# Side-chain swaps in a nanobody against a dirigent protein

The target is a dirigent protein from leotiomyceta, possibly one domain of it.

Target sequence: MLRSATIALAALSAIASAANITTLKPSSLTPFLHMDLKVEDSTFVTTTNGILTGQANNQGGTFSGNITGTVLKLGTEYETFPTAGMQAQSTYDNVFSLNTTDGTAMLLTVAANIHYTPNADGTIQLRGFGRMTFGASTPQYEYLTYGDYVTEFEAIYPSGKVSVDVFELGSSGHY

Starting nanobody, numbered sequentially: DVQLQASGGGSVQAGGSLRLSCVASQNVSIFNIVGWYRQVPGSQRERVALIFVLLLDYAGSVEGRFTISRDNAKNSIYLQMNNLKPEDSAVYYCRAIRGGDYWGQGTQVTVSS

All structures and binding outcomes here are predicted, not measured.

## 1. L50F/F52L/R95K

Problem: In the binder's CDR2, Leu50 touches target Gly122 and Ile124, and Phe52 meets target Tyr116, Ile124 and Tyr157. CDR3's Arg95 grazes target Asp121. Is L50F/F52L/R95K predicted to bind more tightly or more loosely than the start?

Solution: Far more loosely, with no reliable placement on the target. The three swaps cannot be separated here, and the start remains the working design.

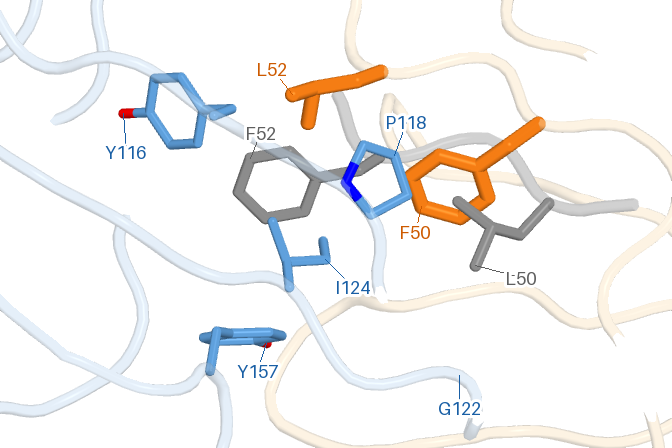
F52L and L50F near target Tyr116, Ile124 and Tyr157, with old side chains gray, new ones orange and target residues blue. The close-ups each come from a single predicted structure, whose polar contacts are dashed; the text goes by what most predictions agree on, which may be fewer bonds.

## 2. D57F

Problem: CDR2's Asp57 rests against target Pro118. With D57F as the only difference, does predicted binding stay the same?

Solution: No, it increases. Phe57 keeps Pro118 and adds target Ala88 and Tyr116, a largely nonpolar patch that probably suits a ring better than a carboxylate. D57F joins the working design.

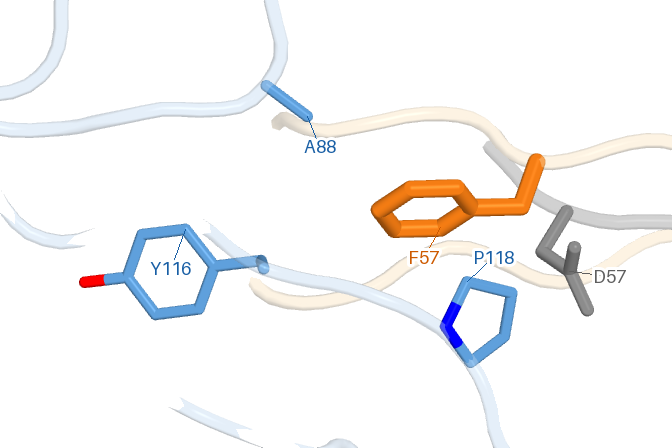
D57F beside target Ala88, Tyr116 and Pro118.

## 3. N32A

Problem: CDR1's Asn32 touches and hydrogen-bonds to target Tyr157. If we make N32A, do we lose predicted affinity?

Solution: No, it is about the same. Alanine still touches Tyr157, so the hydrogen bond seems dispensable. The working design keeps Asn32.

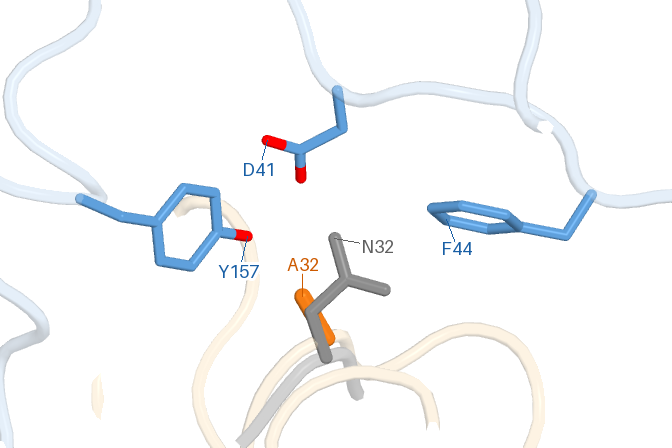
N32A near target Asp41, Phe44 and Tyr157.

## 4. F52L

Problem: Binder Phe52 lies against target Tyr116, Ile124 and Tyr157. Characterise the predicted outcome of F52L alone.

Solution: Binding is severely impaired, and no convincing complex forms. Leucine is hydrophobic too, so the ring's size and flat shape probably matter beside two tyrosines. This swap could by itself explain the first variant's result. Phe52 stays.

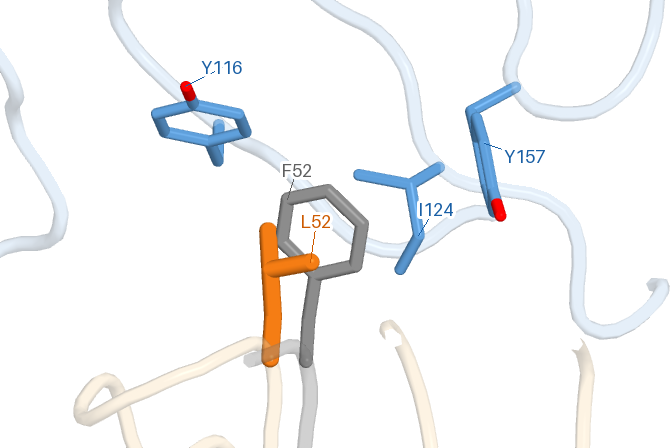
F52L among target Tyr116, Ile124 and Tyr157.

## 5. R95K

Problem: Binder Arg95 now hydrogen-bonds to the backbone of target Asp121. What does R95K do to predicted affinity?

Solution: It lowers it. Lysine keeps both the charge and that bond, so the local contacts do not explain the drop. Elsewhere, binder Arg98 loses its salt bridge to target Asp41, though that need not be the cause. Arg95 stays.

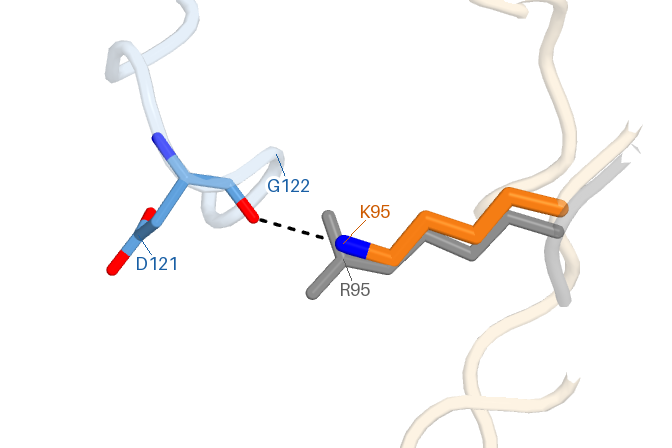
R95K beside target Asp121 and Gly122.

## 6. L50N

Problem: Binder Leu50 leans on target Ile124. Determine whether predicted binding rises after L50N.

Solution: No, it stays roughly flat. Asn50 hydrogen-bonds to the backbone of target Gly122 while binder Phe57 picks up Ile124, perhaps making up for the lost leucine. The Arg98 salt bridge disappears again, this time without evident cost. We keep Leu50.

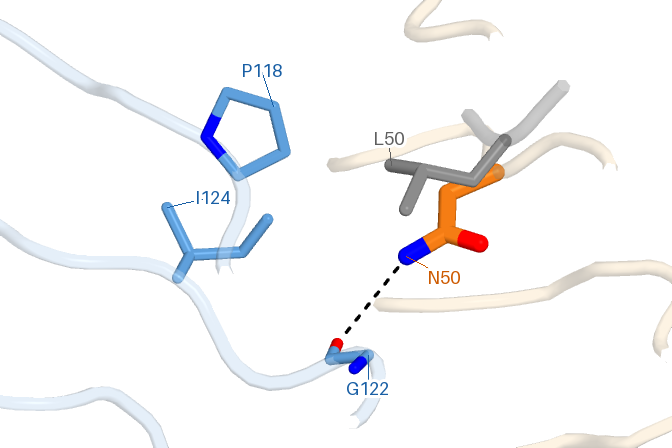
L50N near target Pro118, Gly122 and Ile124.

## 7. R98H

Problem: CDR3's Arg98 lies against target Asp41 and forms a salt bridge with it. Is the R98H variant expected to bind more tightly or more loosely than the working design?

Solution: Neither; it binds about as well. Histidine hydrogen-bonds to Asp41, suggesting that a full positive charge is unnecessary here. The swap is not carried forward.

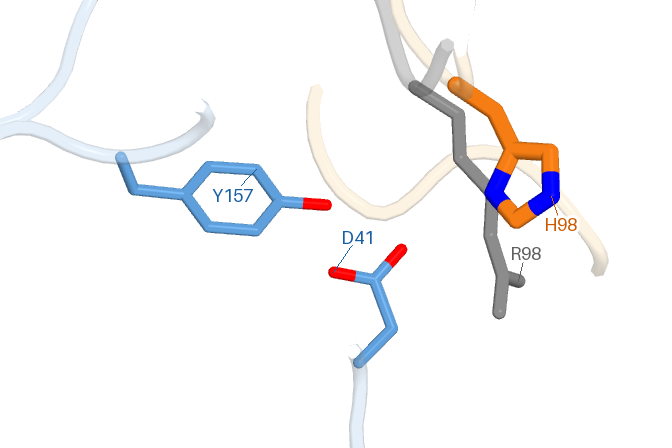
R98H near target Asp41 and Tyr157.

## 8. L50F/F52P/V53F

Problem: In CDR2, Leu50 touches target Ile124, Phe52 contacts Ile124 and the two tyrosines, and Val53 meets target Phe44 and Phe81. Does L50F/F52P/V53F leave predicted binding unchanged?

Solution: No, it decreases sharply, leaving no trustworthy pose. Losing Phe52 is a likely cause, though proline's backbone constraint or the two added rings may contribute. The working design stands.

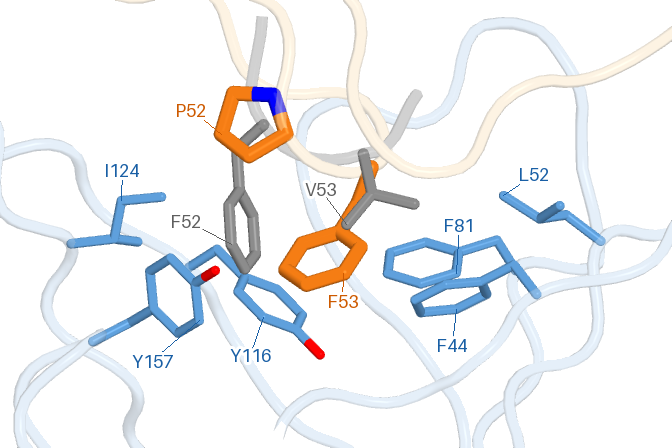
V53F and F52P near target Phe44, Phe81, Tyr116 and Tyr157.

## 9. F57I

Problem: Binder Phe57 covers target Ala88, Tyr116 and Pro118. Does F57I cost us predicted affinity?

Solution: Yes, it falls steeply, and the binder cannot be placed with confidence. Even the original aspartate allowed a complex, so hydrophobicity alone seems insufficient; isoleucine's branch near the backbone may fit poorly. Phe57 stays.

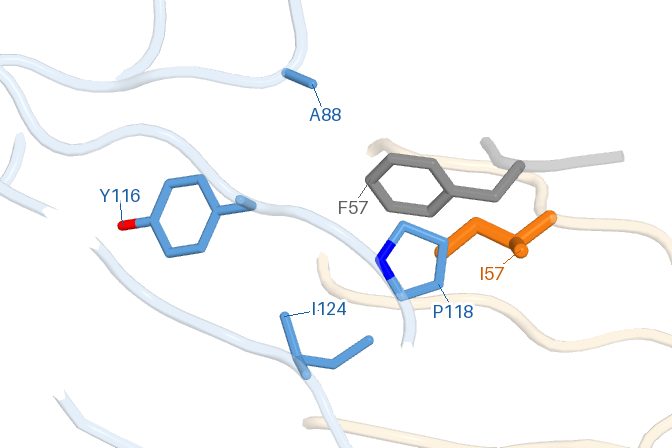
F57I near target Ala88, Tyr116, Pro118 and Ile124.

## 10. F52I/L55Y/I97A

Problem: Binder Phe52 sits against target Tyr116, Ile124 and Tyr157. CDR2's Leu55 touches target Phe81, Ala88 and Tyr116, and CDR3's Ile97 touches target Pro158. How does F52I/L55Y/I97A fare in the prediction?

Solution: Binding is greatly impaired, with no dependable docking. The ring at 52 is gone again, which may be enough, so we learn little about the other swaps. None is kept.

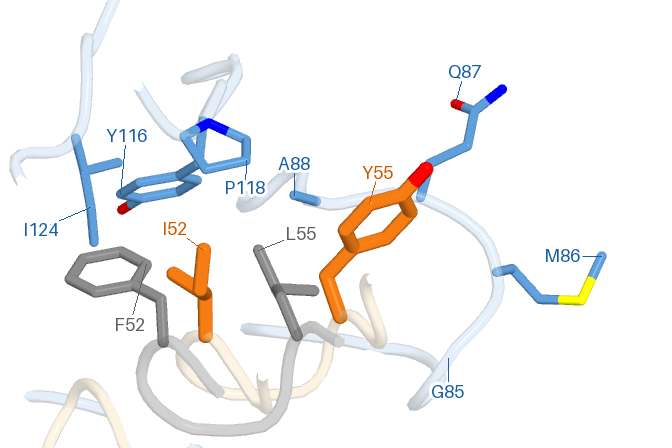
L55Y and F52I near target Ala88, Tyr116, Pro118 and Ile124.

## 11. L50W/F52D/V53L

Problem: Binder Leu50, Phe52 and Val53 together span target Ile124, Tyr116, Tyr157, Phe44 and Phe81. What does L50W/F52D/V53L do to computed affinity?

Solution: It lowers it drastically, and no credible complex emerges. Burying aspartate among the target's rings would be costly, and tryptophan may crowd the site, but neither effect is isolated. The working design is unchanged.

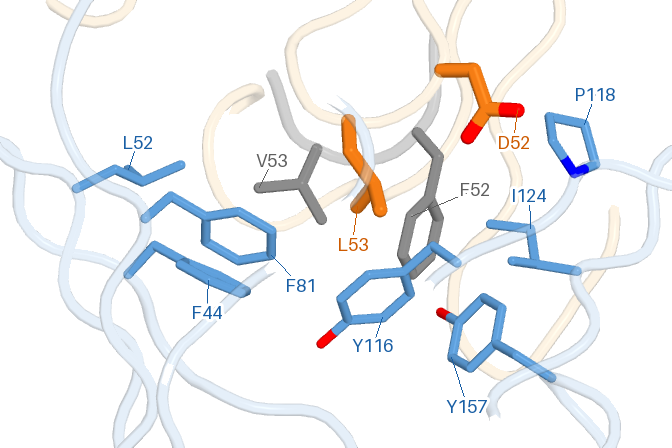
V53L and F52D near target Phe44, Phe81, Tyr116 and Tyr157.

## 12. L54R/I97V/R98F

Problem: CDR2's Leu54 touches target Leu52 and Phe81. In CDR3, Ile97 meets target Pro158 and Arg98 pairs with target Asp41. Determine whether predicted binding rises after L54R/I97V/R98F.

Solution: Yes, it rises. Arg54 keeps both leucine contacts and adds hydrogen bonds to the backbone of target Gly50 and Pro82, as its long stem and polar tip allow. Val97 touches target Tyr157 as well as Pro158, and Phe98 rests on Asp41 without a salt bridge. Any of these might help, and all three enter the working design together.

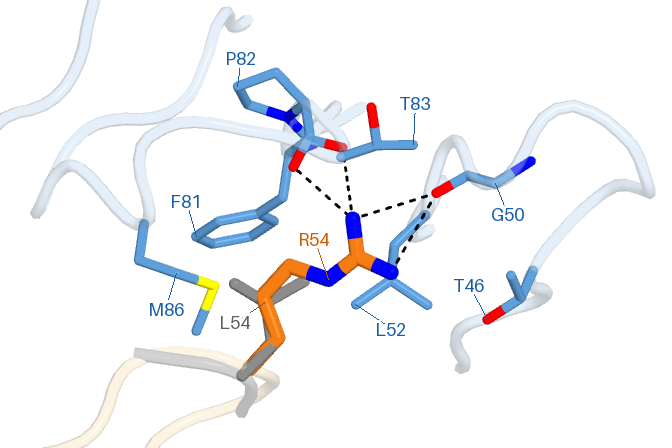
L54R near target Gly50, Leu52, Phe81 and Pro82.

## 13. N32D

Problem: Binder Asn32 now hydrogen-bonds to the backbone of target Ser42 and to Tyr157, which it also lies against. Should we expect the N32D variant to bind more tightly or more loosely?

Solution: Much more loosely. Aspartate keeps the Tyr157 contacts but loses the Ser42 bond and sits close to target Asp41. Since alanine was tolerated earlier, repulsion between the two acids is the likelier reason. Asn32 stays.

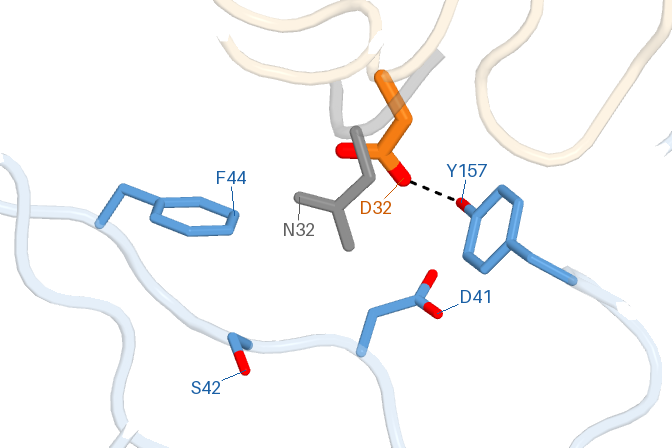
N32D near target Asp41, Ser42 and Tyr157.

## 14. I33L

Problem: CDR1's Ile33 currently touches only target Tyr157. If I33L is the sole change, does predicted binding stay the same?

Solution: No, it increases. Leu33 reaches target Ile124 as well, a contact isoleucine made in earlier designs. Branching farther from the backbone may fit this spot better. Binder Asn32 meanwhile trades Tyr157 for Asp41. I33L joins the working design.

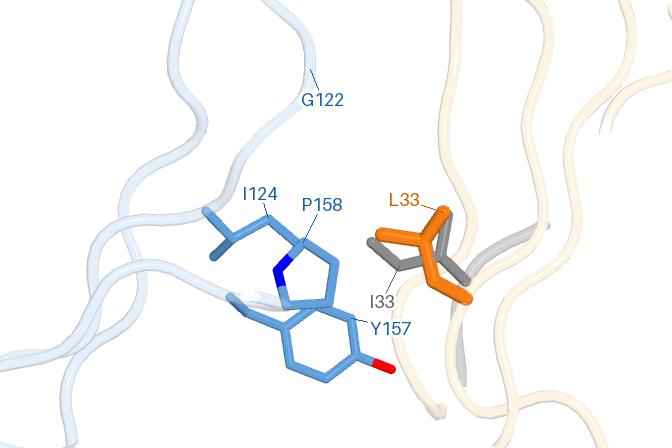
I33L near target Ile124 and Tyr157.

## 15. F57L/R95A/G99E

Problem: Binder Phe57 covers target Ala88, Tyr116, Pro118 and Ile124, and Arg95 brushes target Gly122 and Pro158. The backbone of CDR3's Gly99 hydrogen-bonds to target Asp41. If we make F57L/R95A/G99E, do we lose predicted affinity?

Solution: Yes, a great deal. Leu57 gives up Ala88 and Tyr116, and Ala95 makes no consistent contact. Glu99 keeps the backbone bond and gains contacts, but brings negative charge beside target Glu40 and Asp41. Each swap could contribute, and none is kept.

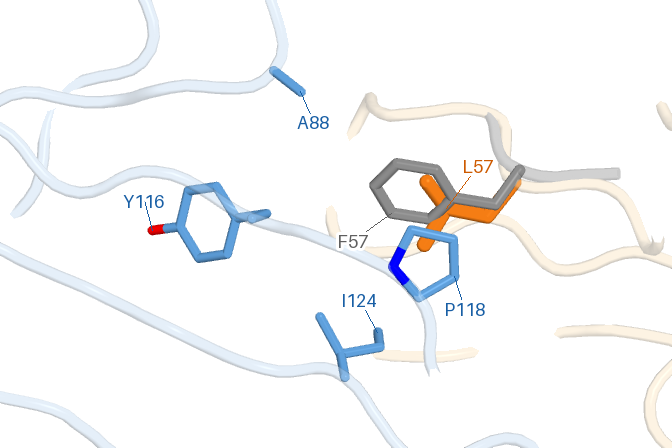
F57L near target Ala88, Tyr116, Pro118 and Ile124.

## What this target wants

The best design is variant 14, carrying I33L/L54R/D57F/I97V/R98F. It has a confidently modelled interface and is predicted to bind far better than the start.

Final sequence: DVQLQASGGGSVQAGGSLRLSCVASQNVSIFNLVGWYRQVPGSQRERVALIFVRLLFYAGSVEGRFTISRDNAKNSIYLQMNNLKPEDSAVYYCRAVFGGDYWGQGTQVTVSS

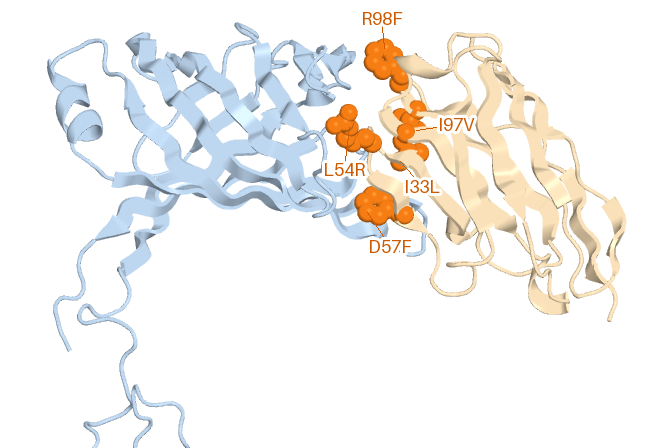
The final complex, with the target pale blue, the binder pale orange and side chains that differ from the start as orange spheres.

The predictions favor phenylalanine at binder positions 52 and 57, against the target surface formed by Ala88, Tyr116, Pro118, Ile124 and Tyr157. Leucine at 33 adds to that packing, and arginine is preferred over lysine at 95. Arg54, Val97 and Phe98 are favored as a set, with Arg54 combining nonpolar contact and backbone hydrogen bonds.

Binder Val53 and Leu55 pack around target Phe81, while framework Tyr37 and Arg47 bond to the target backbone between Asn119 and Gly122; none of these four is tested alone. There is some latitude at 32 (alanine), 50 (asparagine) and 98 (histidine).

The predictions argue against replacing either key ring with an aliphatic side chain, and against placing an acid near target Asp41, clearly at binder position 32 and possibly at 99.